# Fitting a nanobody to a Leptospira STAS domain

A helical surface that mixes oily and charged side chains poses an awkward chemical problem. A binder must cover the nonpolar parts while leaving nearby charges either paired or in water. Here the surface belonged to a STAS domain-containing protein from Leptospira, and the binder was a nanobody. All structures and effects on binding were computed, and none has been tested experimentally.

Target sequence: MARKTKYLSIREIENAYEIQVHSKEYTPEVEDEITSVIAMLFFQTRSHIQLDVTSLNSIPQAFLTQILRLAKDLRMKKRVLVLLGVPYSVYFVLQRFQLLSLFFQTKEGMIRKKFHNPLLAKEESQG

Starting nanobody: EVQLVESGGGLVQPGGSLRLSCAASDYRSDGYVFGWYRQAPGKGREFVAAIVLEVLEGYADSVKGRFTISRDNSKNTVYLQMNSLRAEDTAVYYCAARRRKNIKGQYWGQGTQVTVSS

A model of the two together, with the target as the first chain:
């Protein structure tokens, strides 16, 4: 990326790009950055995308709807949007409507209570 | 729907510069990622550069530092400034667009030829 996003960090990890949100508050500006970066990575790469929303205090329904749309669009190209750090309320909505498979991950990866960052785990194991 | 028309291709010597333009019809907002791909003879189409919201730019490693993507919203036009051109930059260059919030569809231009030779 030639310019820095205000609310996100983006890095390449094995077989994916990681987007980490650095805002506690959901705002239209945060949503615009997330959707823009996902669309850019879809345009620029063939990689999977990991979106970590652990920092957000809440996830409005409209944002969840947008993320579901993007996950479906990526799935059509055999790519996965991995969603990390959601509140239990969001996880249970996804589970109830049988939408977890769109994100191709386990409960532990999605829920805030227990969070595993593959990059941090990889760095710790390597030294 | 958006229609894309490229222009600005041509023959240039190594080390030279060209500026490609992509006129985008009928778009209504900053709702698109715009970019450039290229296809050299006998090769697959490869990503070159993309821009969204005028502030997020991405480049292929092979063109970083030499190519600059930009856009002029008043003219609905995306530009690719290509400097320090090399023989391996020879290709048909395609403008492309994709909706930011609904990424399942992609729009393509017809392409413009860029030839870098001495």
């Amino acid at each position: 990326m030639a310019r820095k996003t205000k609310y996100l960090s983006i890095r390449e990890i094995e077989n994916a790009y990681e987007i980490q949100v650095h805002s506690k508050e959901y705002t239209p500006e945060v949503e615009d950055e997330i959707t823009s970066v996902i669309a850019m990575l879809f345009f620029q790469t063939r990689s999977h995308i990991q979106l970590d929303v652990t920092s957000l205090n809440s996830i409005p329904q409209a944002f969840l709807t947008q993320i579901l749309r993007l996950a479906k669009d990526l799935r059509m190209k055999k790519r996965v949007l991995v969603l990390l750090g959601v509140p239990y309320s969001v996880y249970f909505v996804l589970q109830r409507f049988q939408l977890l498979s769109l994100f191709f991950q386990t409960k532990e990866g999605m829920i805030r209570k227990k969070f595993h960052n593959p990059l941090l785990a990889k760095e710790e194991s390597q030294g | 729907e958006v229609q894309l028309v490229e222009s600005g291709g041509g023959l240039v010597q190594p080390g030279g510069s060209l500026r490609l333009s992509c006129a985008a019809s009928d778009y209504r907002s900053d709702g698109y990622v715009f970019g450039w791909y290229r296809q050299a003879p006998g090769k697959g189409r490869e990503f070159v550069a993309a821009i969204v919201l005028e502030v997020l730019e991405g480049y292929a490693d092979s063109v970083k530092g030499r190519f600059t993507i930009s856009r002029d919203n008043s003219k609905n036009t995306v530009y690719l400034q290509m400097n320090s051109l090399r023989a391996e930059d020879t290709a048909v260059y395609y403008c492309a667009a994709r909706r930011r919030k609904n990424i399942k569809g992609q729009y393509w231009g017809q392409g413009t030829q860029v030839t870098v030779s001495s």

Residues are numbered sequentially along each chain, without an antibody numbering scheme. Every edit was to the nanobody, and each trial was compared with the parent sequence, the best design up to that point.

## CDR3 and CDR1

In the first trial, I103->L was predicted to be helpful and was carried forward. Both side chains lay against the target's A39, F42, L70 and D73, with a backbone hydrogen bond to D73. Elsewhere, the binder's Q106 gained contact with the target's F43. Leucine branches one carbon farther from the backbone than isoleucine, which may have suited this largely nonpolar patch, although its unchanged partners leave the cause uncertain.

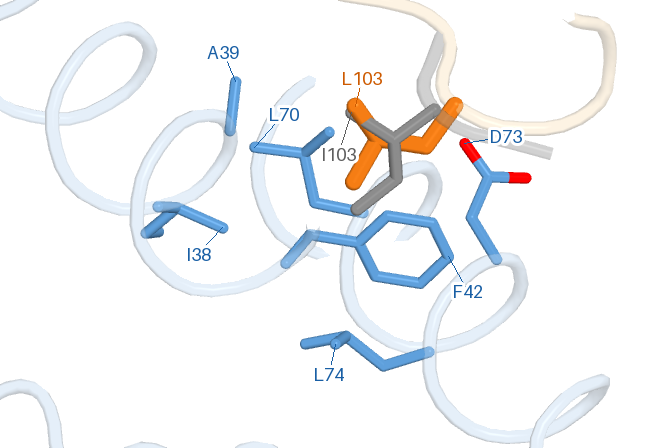
I103->L beside the target's A39, F42, L70 and D73, with the old side chain gray, the new one orange and target residues blue. Dashes in these pictures mark polar contacts in a single prediction; some don't hold up in repeat predictions, and the text doesn't count them.

Y32->E, in CDR1, was predicted to be very harmful. The tyrosine had no consistent contact with the target, yet the variant could not be placed reliably. The contacts do not explain this, but the ring may have supported the nanobody's own loops.

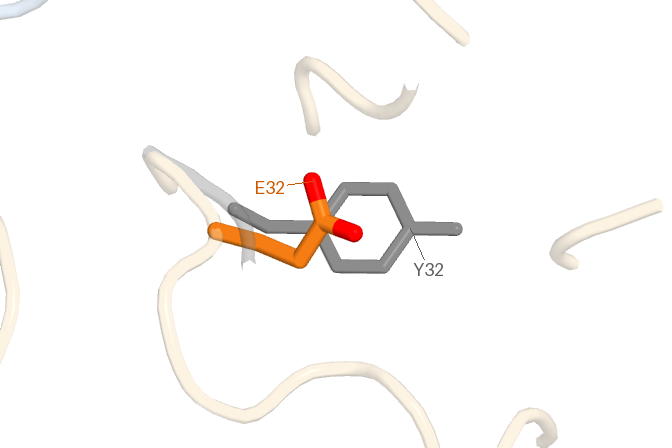
Y32->E laid onto the parent's pose, with no target residue close enough to draw.

The CDR3 edit K104->S was predicted to be helpful, and the parent sequence took it up. Lysine had rested against the target's M76, whereas serine only grazed D73. A long, flexible, charged side chain may have been a poor partner for methionine, making that contact cheap to give up.

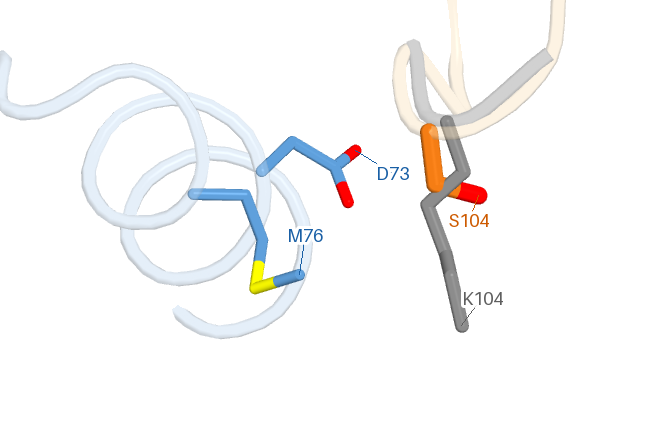
K104->S with the target's D73 and M76.

A repeat of Y32->E on the updated parent was again predicted to be very harmful. As before, replacing a ring that made no lasting target contact left the binding pose uncertain.

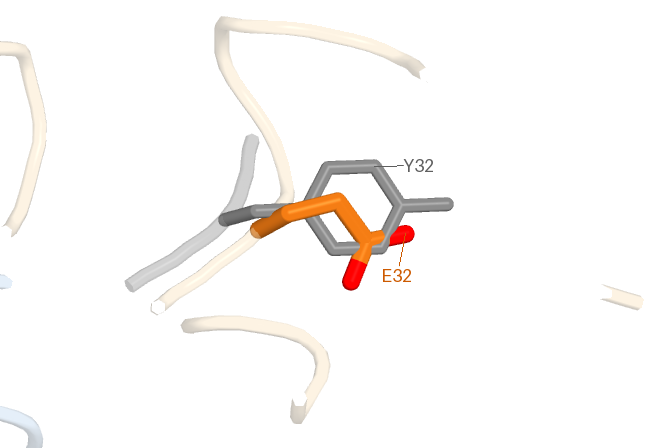
Y32->E, with no target residue near enough to appear.

## CDR2 and CDR3 on either side of the site

Y59->F was predicted to be harmless but no improvement, so tyrosine stayed. This CDR2 residue hydrogen-bonded to the target's Q44 through its backbone, and phenylalanine did the same. The hydroxyl appeared dispensable, and the accompanying loss of contact between the binder's L53 and the target's S36 carried no evident cost.

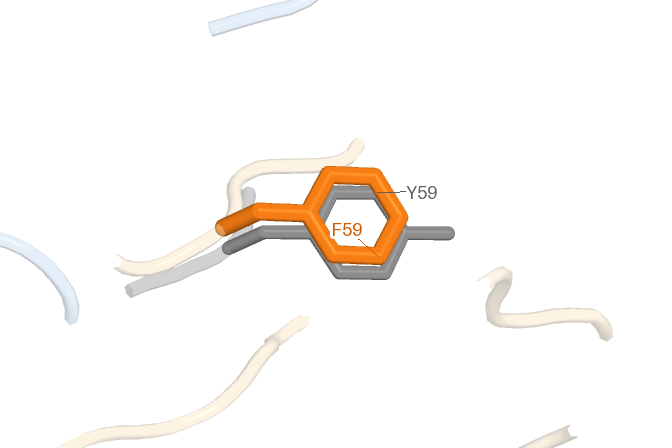
Y59->F, with no target residue within drawing range.

Together, Y59->W/L103->F were predicted to be harmful. Tryptophan preserved the backbone bond to the target's Q44, while phenylalanine kept leucine's partners and also reached the target's I38. The binder's Y37 made a hydrogen bond to the target's F43 backbone, and L53 again left the target's S36. These contacts do not explain the setback, and this trial alone could not assign it to either larger ring.

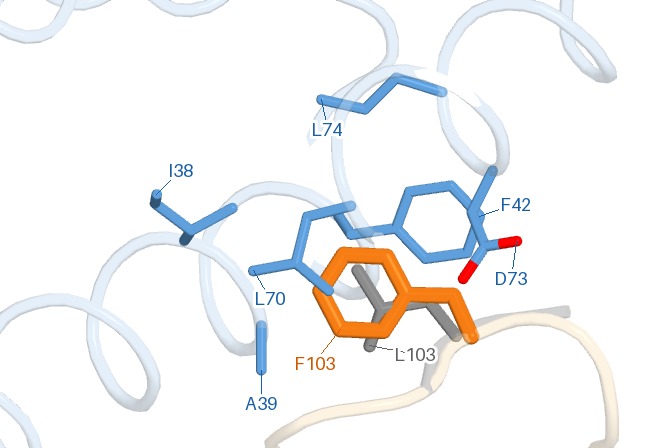
L103->F among the target's I38, A39, F42, L70, D73 and L74.

The prediction for G58->L/S104->T was very harmful. In the parent, G58 had lightly touched the target's M40 and Q44, and S104 had brushed D73. The variant had no dependable pose. Leucine might have crowded a close approach that glycine allowed, but the threonine was a possible contributor too.

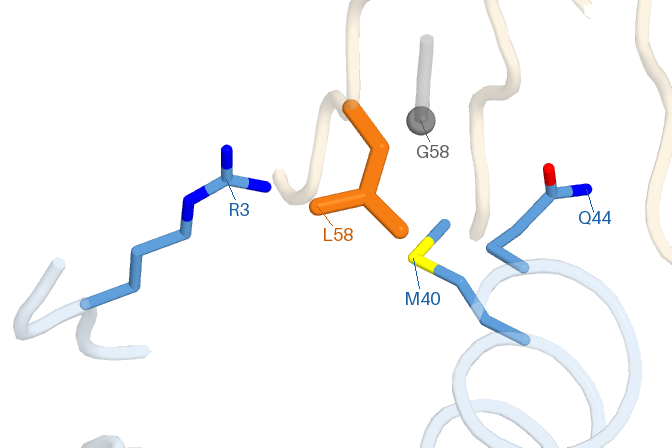
G58->L near the target's R3, M40 and Q44.

Y59->D/Q106->F was predicted to be a harmful pair. Aspartate lost the backbone bond to the target's Q44 and only skimmed that residue, while phenylalanine at 106 contacted the target's F43 as glutamine had. The binder's L53 also lost the target's S36. Removing the ring at 59 may have shifted the backbone, though the two edits were not separated.

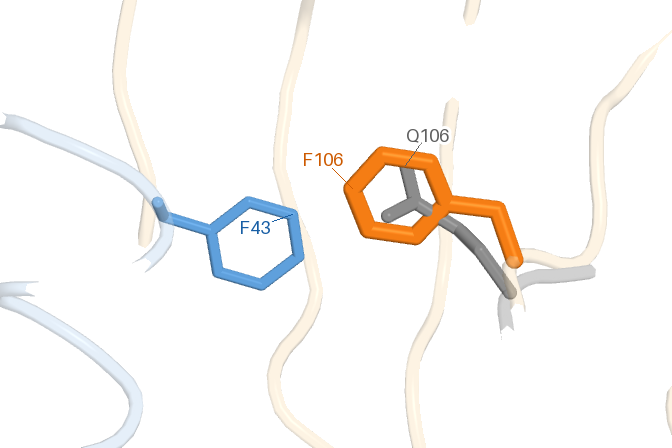
Q106->F beside the target's F43.

## Polar contacts and neighboring positions

On its own, R100->L was predicted to be very harmful. This CDR3 arginine had formed a salt bridge with the target's D32, hydrogen-bonded to the D32 backbone and to T35, and lain along S36. With leucine, no reliable complex emerged. A hydrocarbon side chain supplies neither charge nor hydrogen bonds, so the edit probably removed a polar anchor.

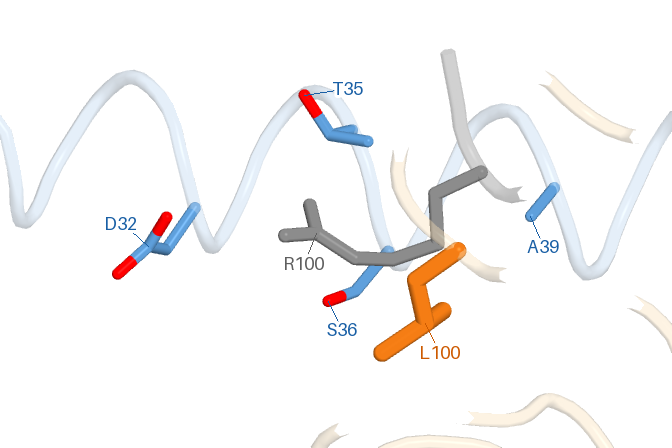
R100->L with the target's D32, T35, S36 and A39.

V33->I/G35->E/G58->I/N102->S, spanning all three CDRs, was predicted to be very harmful as well. In the parent, V33 had contacted the target's A39 and F43, G35 had grazed F43, G58 had grazed M40 and Q44, and N102 had rested on R69. The variant's placement was uncertain. A charge near the target's F43 or added bulk at 58 could each have interfered, but no single edit could be blamed.

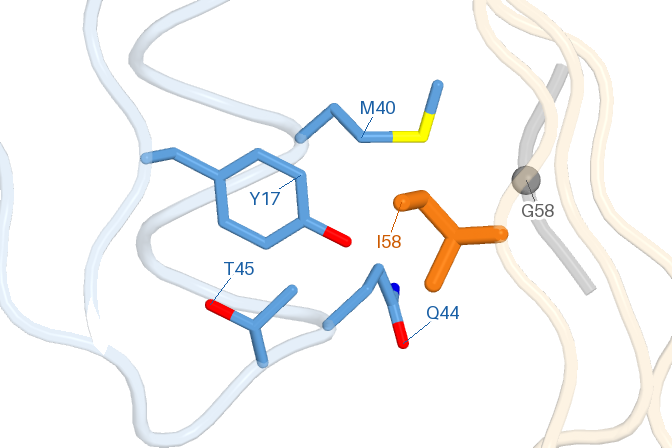
G58->I near the target's Y17, M40, Q44 and T45.

The CDR2 pair E54->S/E57->R was predicted to be harmless, without earning a place in the parent sequence. Position 54 lost its faint contact with the target's R3. E57 had made a salt bridge to R3 and a backbone bond to the target's A2, whereas arginine made a backbone bond to R3. The binder's Y37 also bonded to the target's F43 backbone. Tolerance of a charge reversal suggested that pairing with the target's N-terminal loop mattered little.

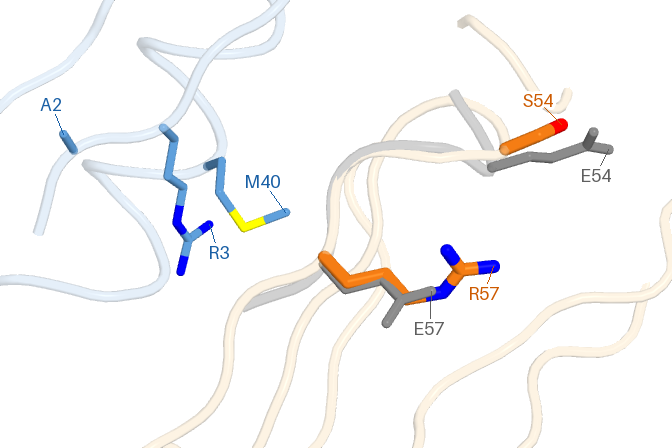
E57->R and E54->S with the target's A2, R3 and M40.

K101->Y was predicted to be very harmful. This CDR3 lysine had paired with the target's E31, lain against T35 and Q66, and hydrogen-bonded to Q66 through its backbone. Tyrosine made only glancing contact with the target's Q66, R69 and L70. A rigid ring probably could not follow the path of the slender lysine, so the backbone bond was lost along with the charge.

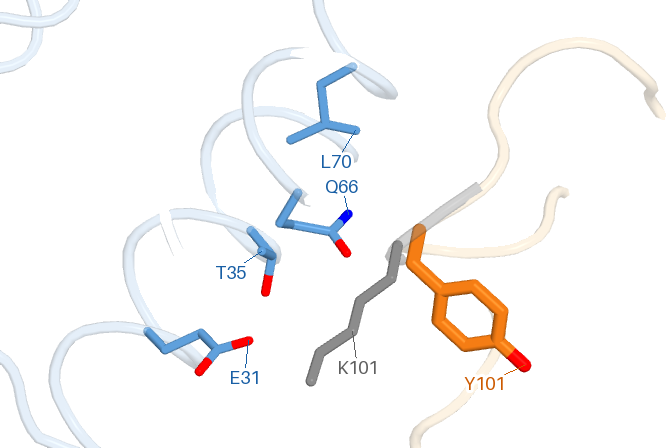
K101->Y with the target's E31, T35, Q66 and L70.

## The nonpolar center and its rim

V52->T/V55->G/R98->L/N102->S was predicted to be helpful, and all four edits were carried forward. In CDR2, threonine kept valine's contacts with the target's S36 and M40, and position 55 still only brushed R3. In CDR3, leucine at 98 retained the target's F42 and F43 and added A39. Serine at 102 traded asparagine's firmer contact with the target's R69 for light touches on R69, L70 and D73.

Neighbors adjusted too. The binder's E54 hydrogen-bonded to the target's S36, Y37 bonded to the F43 backbone, and L103 reached L74. Meanwhile L53 lost the target's S36, R100 lost its bond to T35, and K101 lost its salt bridge to E31, which was therefore apparently not essential. Replacing a charge with a hydrocarbon beside two phenylalanines is a plausible source of the gain, but the credit belongs to the group.

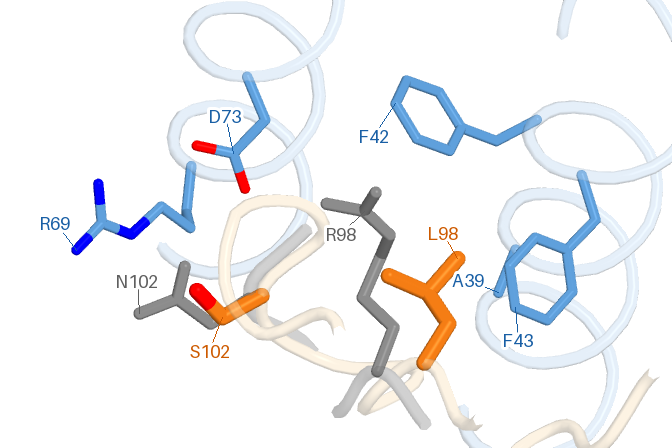
R98->L and N102->S with the target's A39, F42, F43, R69 and D73.

S102->E was predicted to be harmless, with no gain, and serine remained. Glutamate brushed the target's L70 and D73 but formed no salt bridge with R69, while the binder's K101 regained contact with the target's T35. A nearby opposite charge evidently did not guarantee a pairing.

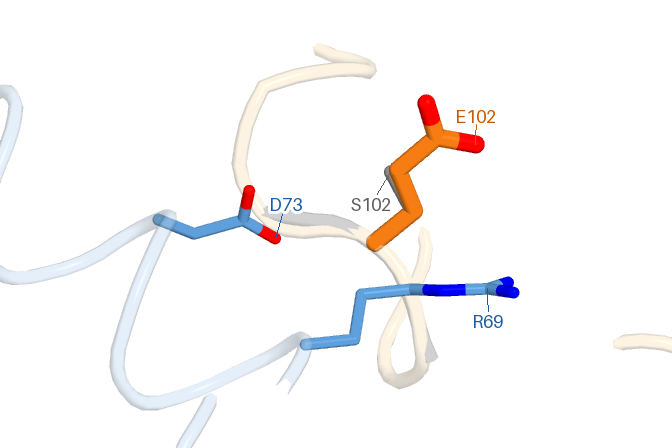
S102->E near the target's R69 and D73.

Tried alone, S104->T was also predicted to be harmless and was not adopted. Threonine sat more firmly against the target's D73 than serine had, to no clear benefit. This cast suspicion on G58->L in their earlier joint trial, although the parent sequence had changed since.

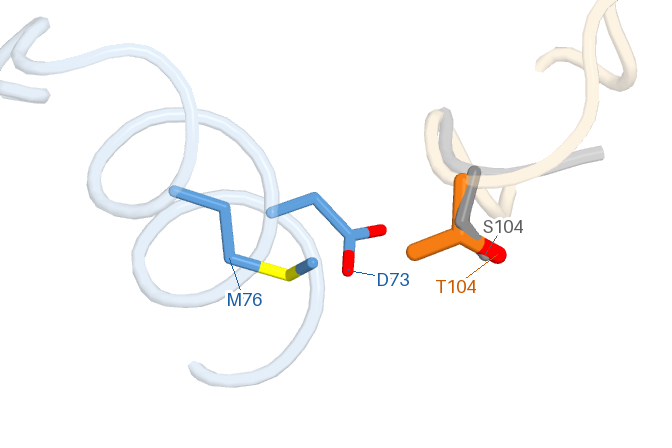
S104->T with the target's D73 and M76.

L103->F by itself was predicted to be harmless but no better, leaving leucine in place. The ring kept the target's A39, F42, L70, D73 and L74, preserved the backbone bond to D73, and added I38. The binder's R100, however, lost a hydrogen bond to the target's S36. The patch seemed to accept a ring without rewarding it, which tentatively implicated Y59->W in the earlier pairing.

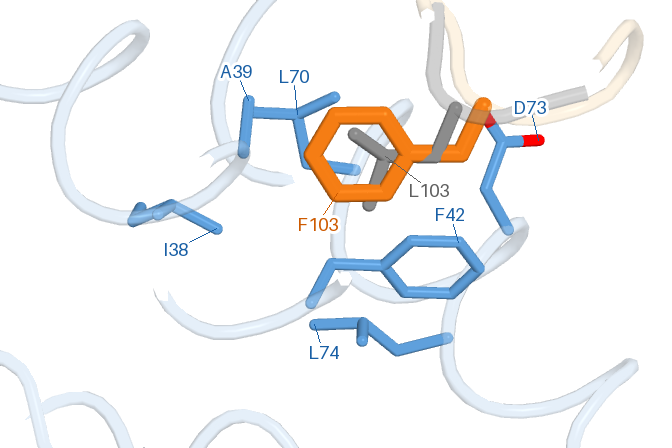
L103->F against the target's I38, A39, F42, L70, D73 and L74.

The pair F34->M/L98->V was predicted to be helpful and entered the parent sequence. Position 34, in CDR1, only grazed the target's F43 before and after. Valine at 98 held on to the target's F42 and F43 but gave up A39. The contacts do not account for the improvement, which could have come from a better fit within the nanobody and cannot be assigned to either edit.

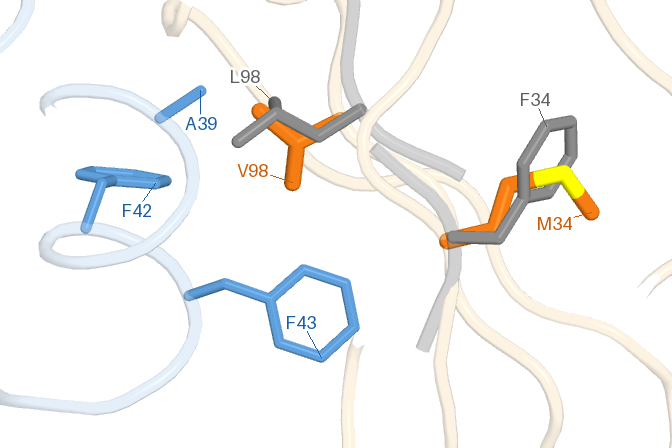
L98->V and F34->M with the target's A39, F42 and F43.

G58->S was predicted to be harmless, and with no advantage it was not kept. Where glycine had merely brushed the target's M40 and Q44, serine rested on M40 and hydrogen-bonded to Q44. The binder's L56 also reached the target's M1, and E57 formed a backbone bond with A2. A small side chain thus appeared to fit, whereas both variants with a bulky one here had fared badly.

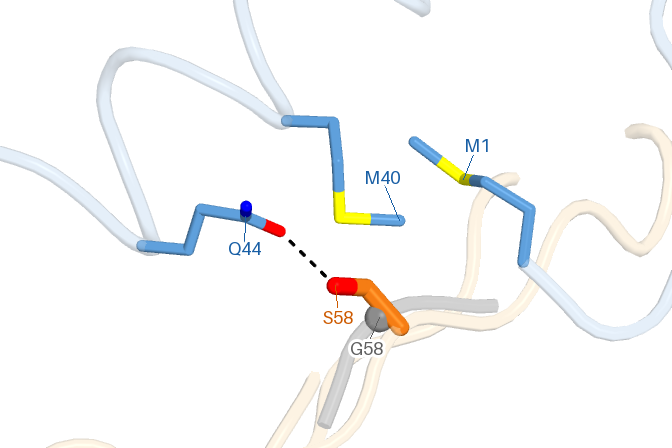
G58->S with the target's M1, M40 and Q44.

## The whole interface

The best design overall came from the F34->M/L98->V trial. It differed from the start by F34->M/V52->T/V55->G/R98->V/N102->S/I103->L/K104->S, had a confidently modeled interface, and was predicted to bind much better.

Final nanobody: EVQLVESGGGLVQPGGSLRLSCAASDYRSDGYVMGWYRQAPGKGREFVAAITLEGLEGYADSVKGRFTISRDNSKNTVYLQMNSLRAEDTAVYYCAAVRRKSLSGQYWGQGTQVTVSS

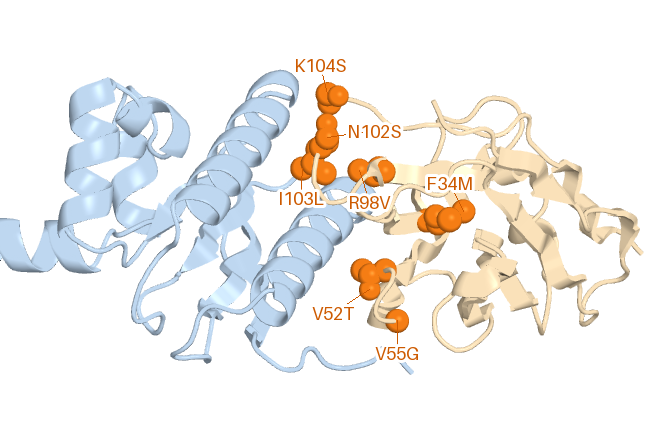
The final complex, with the target pale blue, the binder pale orange and side chains that differ from the start shown as orange spheres.

The predictions favor a nonpolar cover over the target's A39, M40, F42 and F43. The binder supplied it with small side chains at V33, A50, A96 and V98 and framework rings at Y37 and F47, although most of these were never varied. Beside them, leucine suited binder position 103, reaching the target's F42, L70 and L74 while its backbone bonded to D73. Phenylalanine there added nothing.

At the polar rim, the predictions favor arginine at binder position 100 for the target's D32 and S36, and lysine at 101 with its backbone bond to Q66. Small polar side chains sufficed at 102 and 104, glycine or serine at 58, and tyrosine or phenylalanine at 59.

The clearest edits to avoid are R100->L, K101->Y and Y32->E, the last despite its distance from the target. Bulk at 58, and tryptophan or aspartate at 59, are suspect, though they were tried only alongside other edits. Extra contacts alone were no assurance of better predicted binding.